Q: The target is a bacterial DUF2442 domain-containing protein.

Target sequence: MNYLPQVVEAHHISGFIVSTRFDDGTEKCIDISQWFKGPVFAPLKDLKLFKKLFVEAGTLAWPNGVDIAPEALYAAREATKKRHNKPSQRTRPKAARR

Starting nanobody sequence: EVQLVESGGGLVQPGRSLTLSCAASGSVFSGKVMGWYRQAPGKQRELVAAILFGRTEYADSVKGRFTISRDNAKNSIYLQMNSLRPEDTALYYCARIFFGSPDAAYWGQGTQVTVSS

Modelled complex:
Amino acid sequence: MNYLPQVVEAHHISGFIVSTRFDDGTEKCIDISQWFKGPVFAPLKDLKLFKKLFVEAGTLAWPNGVDIAPEALYAAREATKKRHNKPSQRTRPKAARR
Amino acid sequence: EVQLVESGGGLVQPGRSLTLSCAASGSVFSGKVMGWYRQAPGKQRELVAAILFGRTEYADSVKGRFTISRDNAKNSIYLQMNSLRPEDTALYYCARIFFGSPDAAYWGQGTQVTVSS
């Protein structure tokens, strides 16, 4: 392939899994945690920061300045998705008598 | 269209110091991961140091001797190399580093450091 597909859309799914869509129509979920290594990239383990991902220059980027090589994203194995959260009917916490 | 220009290499005696500089064109380097790689003859290119804001990473072989720093106003990074040893002899490359593929797209031409008595 002489063309490197560009990310056009991305959404956080759960944990460190991100749904990506490329400009060639490819869609995949990717577990970003496979690349957590060393102090420079370790801050992405903070989900508060991780969830702020966005698309920039055809790839995933974060506000702290980290971005992923587009070829690494395109070549990555597709992650097994967690099931999305289902609505749950929870009983109220038991109130203490006061 | 990113260009990286390294400078500061040379021939020095063991135990001496050098400072390498890397000037980057464009604003793409502000707030991005930058670093230094080196390649000795017959060896694979290796990461020497990386920086993102105040966070740094160093190869074990250079910890305590080398310091990477960054000047965003000059769009530049630096590598202070102290206590140089013959095994530090290599072609040193400035690089824009991507998560997932640290050897990615943007490399300078390199500057030679030779440590010899």

A: All structures and effects on binding discussed here are computer predictions, not measurements.

Q: Numbering sequentially along each chain, take R96K in the binder's CDR3. The starting design has no reliable placement, so R96's contacts are unknown. Is the replacement neutral as far as binding goes?

A: Yes, it is predicted to be about neutral, and the start remains the baseline. K96 forms a salt bridge with target D67, a pairing either positive side chain could plausibly make.

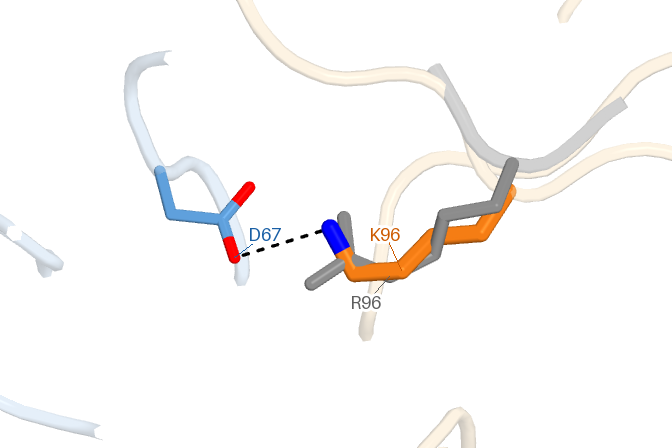
R96K beside target D67, with the old side chain gray, the new one orange and target residues blue. In every panel, a dashed line is a polar contact in that particular model; the discussion ignores those that don't recur across predictions.

Q: R55 in CDR2 has no known contacts either. Real talk, is R55I bad news for binding?

A: No, good news: predicted binding rises, and this variant becomes the baseline. I55 rests against target P39 and V40, a nonpolar patch that probably suits isoleucine better than a charged arginine.

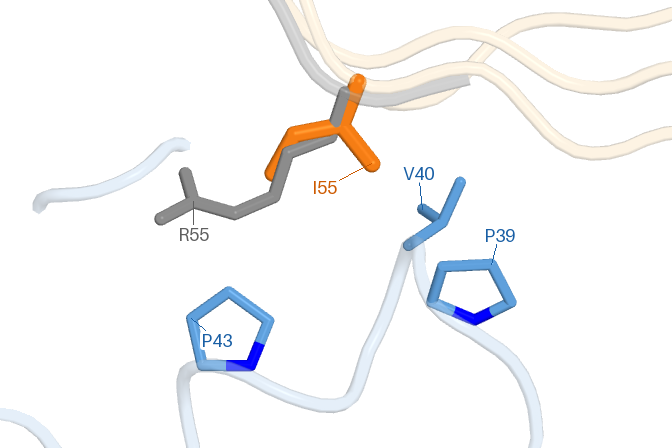
R55I with target P39, V40 and P43.

Q: G31 in CDR1 grazes target N64 and G65. Does G31D weaken the interaction?

A: Yes, it weakens the modelled interaction, so glycine stays. The binder loses its reliable placement, leaving no contacts to explain why.

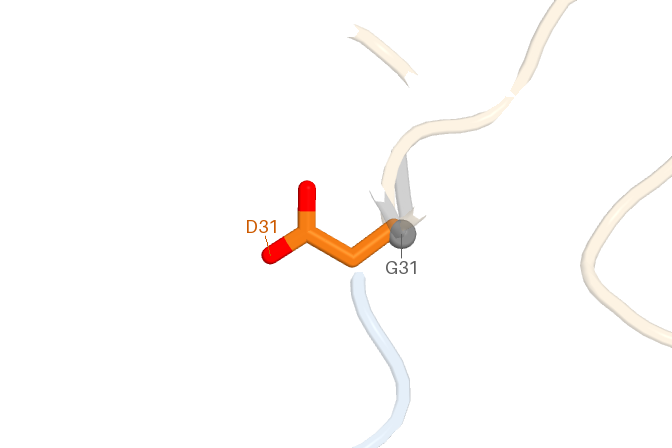
G31D, with no target residue near enough to draw.

Q: In CDR3, R96 forms a salt bridge with target D67, F98 lies against target D67, I68 and A69, and G100's backbone hydrogen-bonds to target W35. With R96F, F98N and G100I, would the binder hold on more firmly?

A: No, far less firmly in the prediction, and no dependable complex emerges. Losing both a charge pair and aromatic packing could contribute, as could crowding at position 100, but the effects cannot be separated.

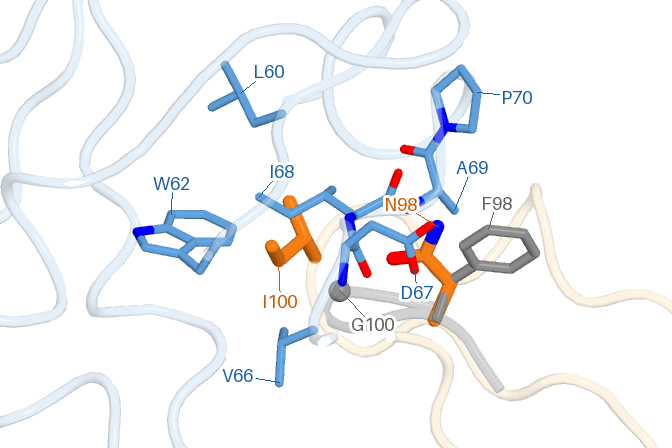
F98N and G100I laid onto the earlier design's pose, with target W62 and V66 through P70.

Q: Back at G31, with its light touch on target N64 and G65, is G31S a neutral change?

A: Yes, computed binding is about the same, and the baseline stands. S31 skims the same residues, so a small, uncharged side chain seems to fit without adding anything.

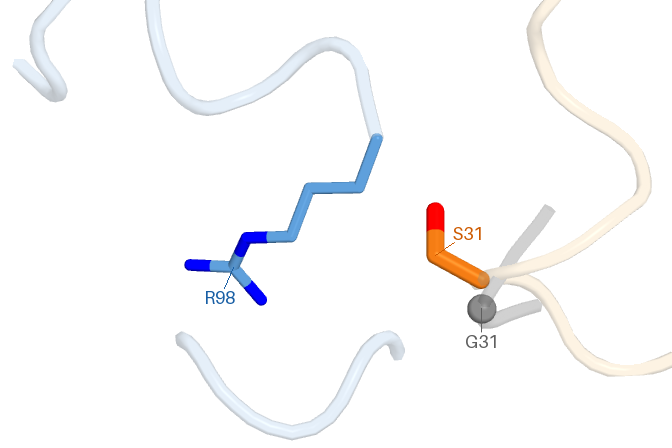
G31S with target R98.

Q: F53 in CDR2 only brushes target N64. Is F53K bad news for binding?

A: No, predicted binding improves, and K53 joins I55 in the baseline. The lysine just reaches target P63 and N64, while binder V33 loses its packing on target F41. These contacts don't explain the gain, though a polar residue may suit the interface's edge better than an underused aromatic ring.

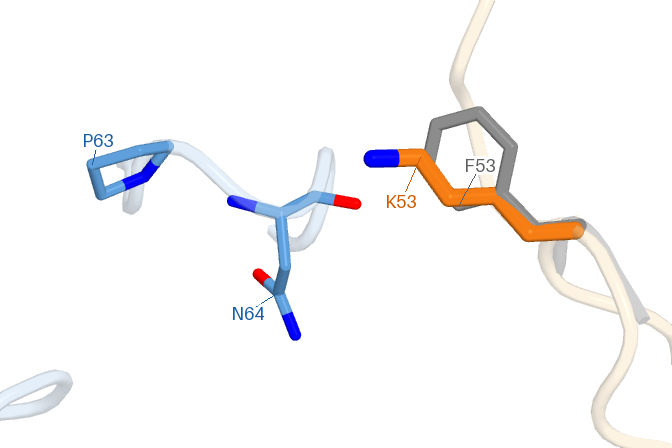
F53K with target P63 and N64.

Q: K32 in CDR1 forms salt bridges with target E56 and D67, and L52 in CDR2 rests on target V40 and N64. F99 in CDR3 nestles among target I32, W35, F36, F41, L44, W62, V66 and I68, bonding backbone to backbone with D67 and A69. Do K32M, L52Q and F99L together weaken the interaction?

A: Yes, the predicted interaction weakens, so the variant is dropped. M32 loses both salt bridges and merely grazes target G65, while Q52 hydrogen-bonds to target N64's backbone. L99 keeps the backbone bonds and packs against target W35, F41, W62, V66 and I68. The lost charge pairing is a plausible cost, though it isn't isolated.

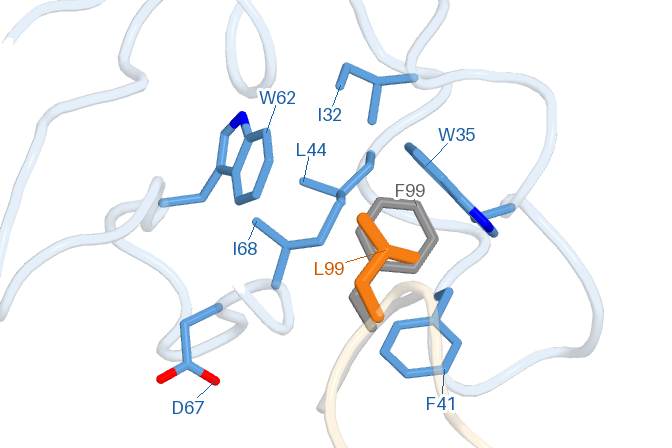
F99L among target I32, W35, F41, L44, W62, D67 and I68.

Q: T56 in CDR2 lightly touches target P39 and V40. Would the binder hold on more firmly with T56M?

A: No, it is expected to hold less firmly, so threonine stays. M56 brushes only target P39, a small difference that doesn't explain the decline.

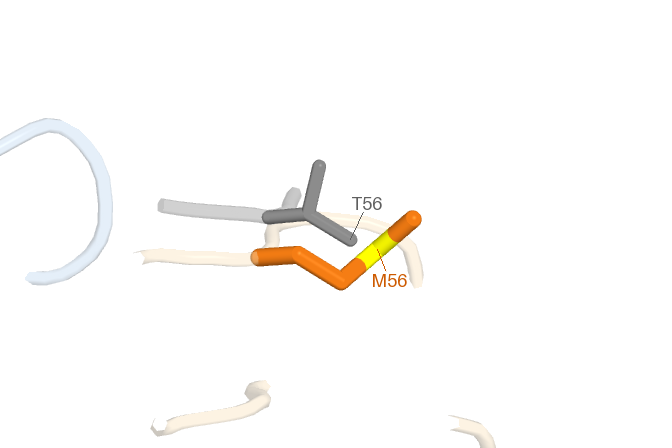
T56M, with no target residue close enough to show.

Q: G100 now sits just within reach of target W35 and A72. Is G100R neutral for binding?

A: No, it is predicted to be highly detrimental. The binder has no trustworthy position on the target, perhaps because a long, charged side chain cannot fit where glycine sits.

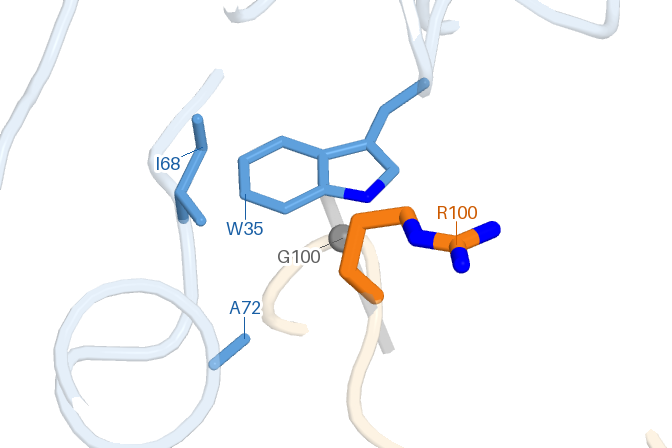
G100R with target W35, I68 and A72.

Q: L52 lies against target V40 and N64. Real talk, is L52Y bad news?

A: Yes, predicted binding suffers, and leucine stays. Y52 packs against target V40, P43 and V66 and hydrogen-bonds with N64. Binder V33 and A50 gain packing too, but binder K32 trades its salt bridge with target E56 for a hydrogen bond to target G65's backbone. The larger ring may shift the binder at the expense of that charge pair.

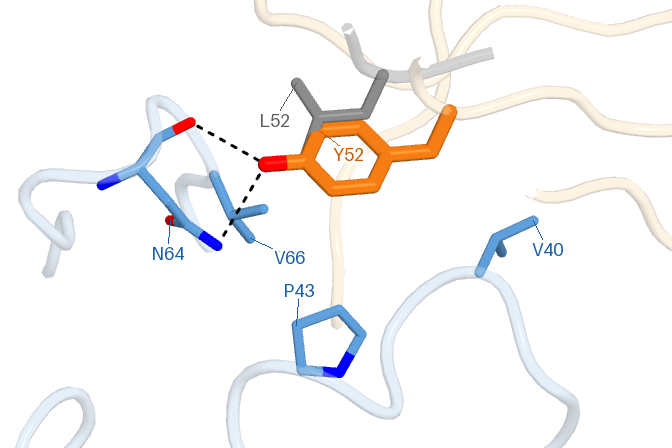
L52Y with target V40, P43, N64 and V66.

Q: E57 in CDR2 lies along target G38, P39 and V40, hydrogen-bonding to V40's backbone. In CDR3, I97 contacts target F41, and F99 fills the hydrophobic pocket around target W35, F41 and I68. Do E57V, I97K and F99H weaken the interaction?

A: Yes, severely in the prediction, with no reliable complex left. Removing a hydrogen-bonding group while putting polar side chains against a nonpolar surface could explain it, but no single replacement can be blamed.

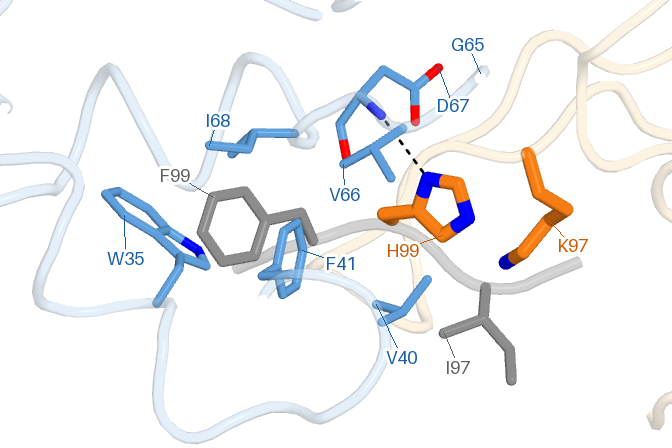
F99H and I97K with target W35, V40, F41 and G65 through I68.

Q: Suppose only E57 changes, at its hydrogen-bonded site along target G38 to V40. Would E57Y give a firmer hold?

A: No, the modelled hold is less firm. Y57 still meets target P39 and V40 but loses G38 and the hydrogen bond, which ring packing apparently cannot make up for.

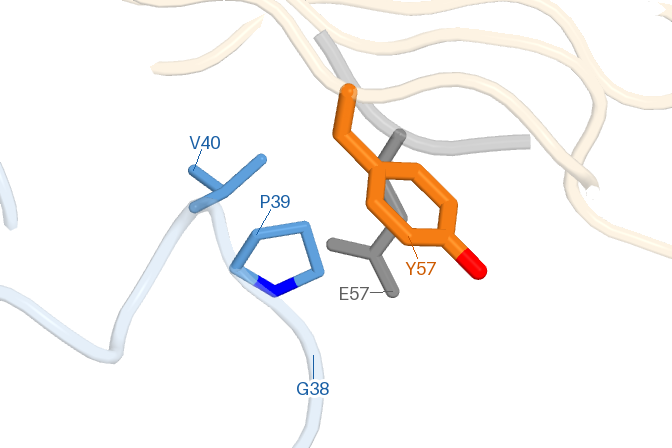
E57Y with target G38, P39 and V40.

Q: V33 in CDR1 sits against target V40. Is V33Y a neutral change?

A: No, it is computed to be very detrimental, and the binder's placement becomes uncertain. Tyrosine is probably too large for the space valine occupies.

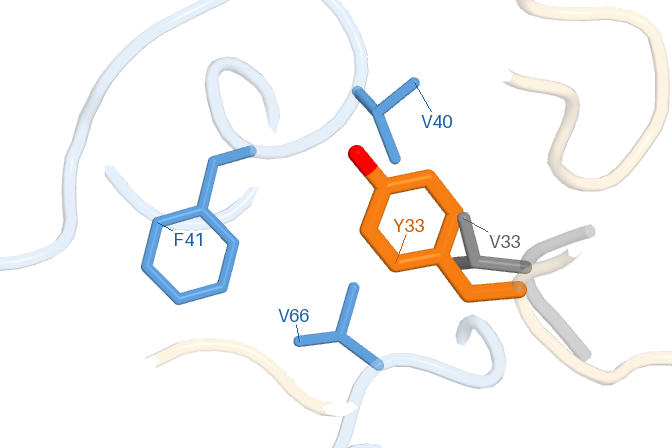
V33Y with target V40, F41 and V66.

Q: G31 skims target N64 and G65, I51 in CDR2 grazes target V40, and E57 bonds to that valine's backbone. Are G31T, I51L and E57D together bad news?

A: Yes, predicted binding suffers. T31 and L51 keep the faint contacts, but D57 loses the hydrogen bond and its packing on target G38. Binder V33 gains target V66, while binder F99 loses target W62. Aspartate may be too short to reach the backbone, though its share of the loss is unknown.

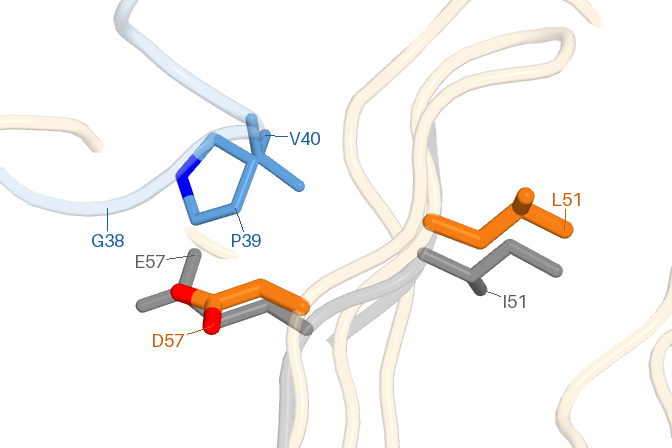
E57D and I51L with target G38, P39 and V40.

Q: G100 makes only glancing contact with target W35 and A72. Does G100L weaken the interaction?

A: Yes, the computed interaction weakens. L100 packs against target W35 and I68, and binder V33 gains target F41, but binder F99 loses target W62 and its backbone bond with target A69. The added bulk seems to push its neighbor out of position.

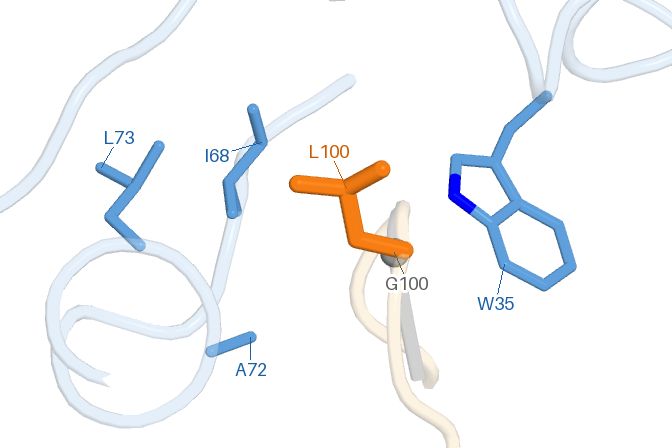
G100L with target W35, I68, A72 and L73.

Q: K53 brushes target P63 and N64, R96 pairs with target D67, and F99 occupies the hydrophobic pocket. With K53E, R96K and F99L, would the binder hold on more firmly?

A: Yes, far more firmly by prediction, and all three enter the baseline. E53 just touches target N64, and K96 keeps the salt bridge. L99 retains the backbone bonds and target W35, F41, W62, V66 and I68, giving up I32, F36 and L44. Binder K32 gains packing on target G65, binder A50 gains target V40, and binder V33 moves from target V40 to V66.

The binder may be settling into a better fit, but no one replacement earns the credit: R96K alone is about neutral in the starting design, and F99L also appears in a losing variant.

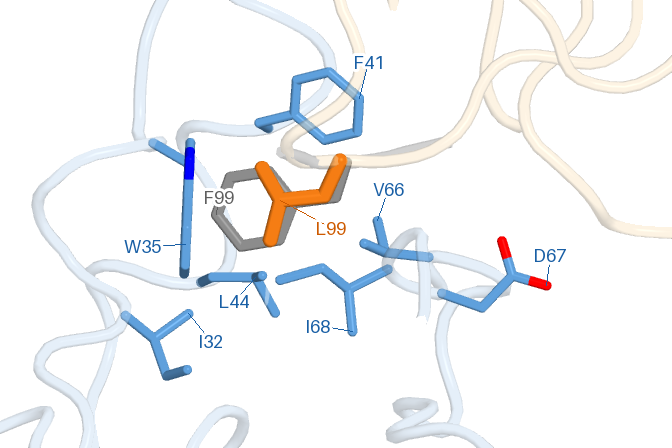
F99L among target I32, W35, F41, L44, V66, D67 and I68.

Q: L99 now fills that pocket, touching target W35, F41, W62, V66 and I68. Is L99H neutral for binding?

A: No, it is predicted to be strongly detrimental, with no dependable placement. Histidine's rigid, polar ring probably suits this greasy pocket poorly.

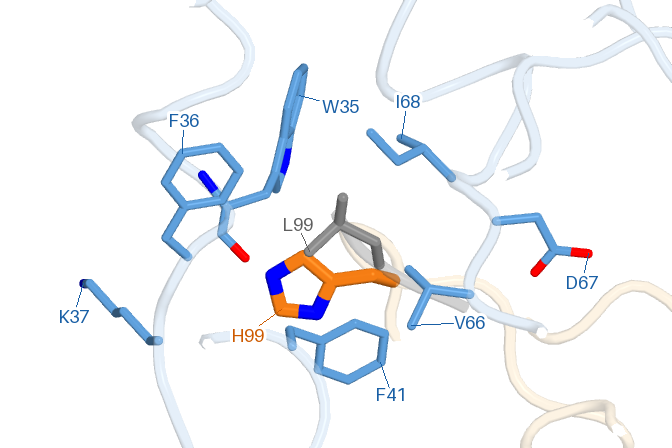
L99H with target W35, F36, K37, F41, V66, D67 and I68.

Q: G100 still only grazes target W35 and A72. Is G100L bad news on this baseline?

A: Yes, predicted binding suffers badly. L100 presses on target W35, I68 and A72, but binder L99 loses its backbone bond with target A69, and binder A50 and E57 lose packing on target V40. The A69 bond breaks on both baselines, suggesting that glycine leaves room for the backbones to pair.

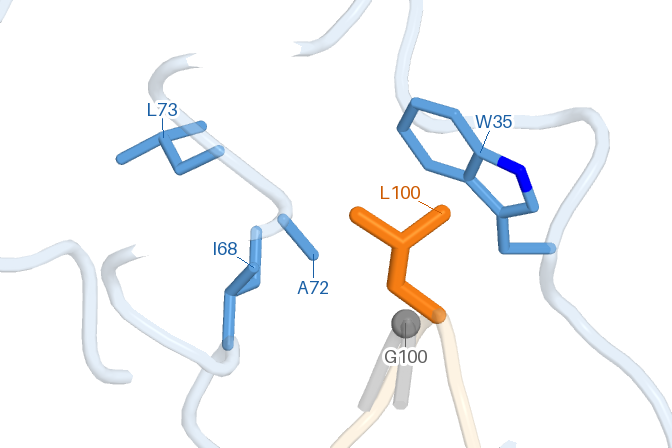
G100L beside target W35, I68, A72 and L73.

Q: L99 combines pocket packing with backbone bonds to target D67 and A69. Does L99D weaken the interaction?

A: Yes, the modelled interaction weakens, so leucine stays. D99 keeps the backbone bonds and target W35, F41 and I68, but loses W62 and V66. Binder A50, I55 and E57 also lose some packing, while binder V33 regains target V40. Burying a charge is probably costly, though the contacts don't explain why histidine fares worse.

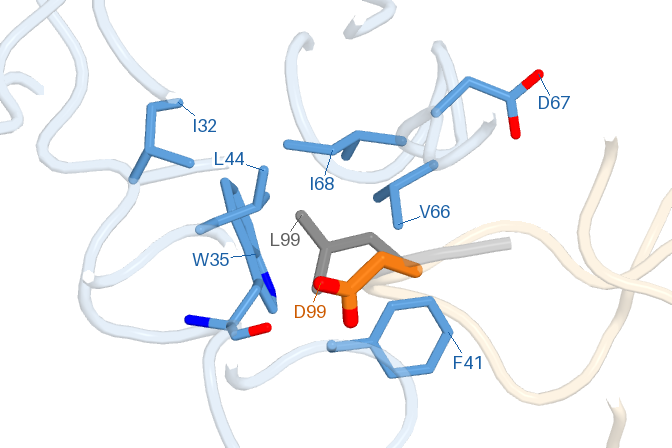
L99D with target I32, W35, F41, L44, V66, D67 and I68.

Q: Which design comes out best overall?

A: The one carrying F53E, R55I, R96K and F99L relative to the start. It has a confidently modelled interface and is predicted to bind far better.

Its sequence: EVQLVESGGGLVQPGRSLTLSCAASGSVFSGKVMGWYRQAPGKQRELVAAILEGITEYADSVKGRFTISRDNAKNSIYLQMNSLRPEDTALYYCAKIFLGSPDAAYWGQGTQVTVSS

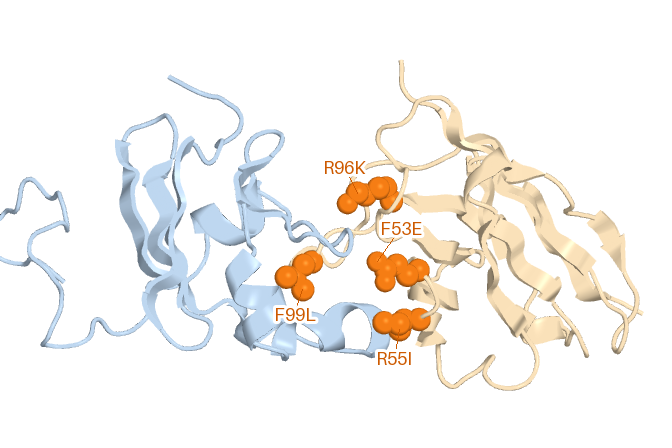
The whole final complex, with the target pale blue, the binder pale orange and side chains that differ from the start as orange spheres.

Q: What does this target want from a binder?

A: The predictions favor a hydrophobic residue at binder position 99, leucine in the best design, seated among target W35, F41, W62, V66 and I68, with its backbone bonded to target D67 and A69. Beside it, binder F98 covers target D67 to A69, and position 100 does best as glycine. Positive side chains at binder positions 32 and 96 pair with target D67, the former also reaching target E56.

Around target P39 and V40, the predictions favor nonpolar binder I55 and A50, plus E57 with its backbone-reaching side chain. Nearby, binder V33 and L52 supply modestly sized hydrophobic packing, while peripheral position 53 appears to accept either charge.

They disfavor tyrosine at binder positions 33, 52 and 57, aspartate at 31, methionine at 56, histidine or aspartate at 99, and bulk at 100. Extra packing seems a poor trade here when it costs a salt bridge or a backbone hydrogen bond.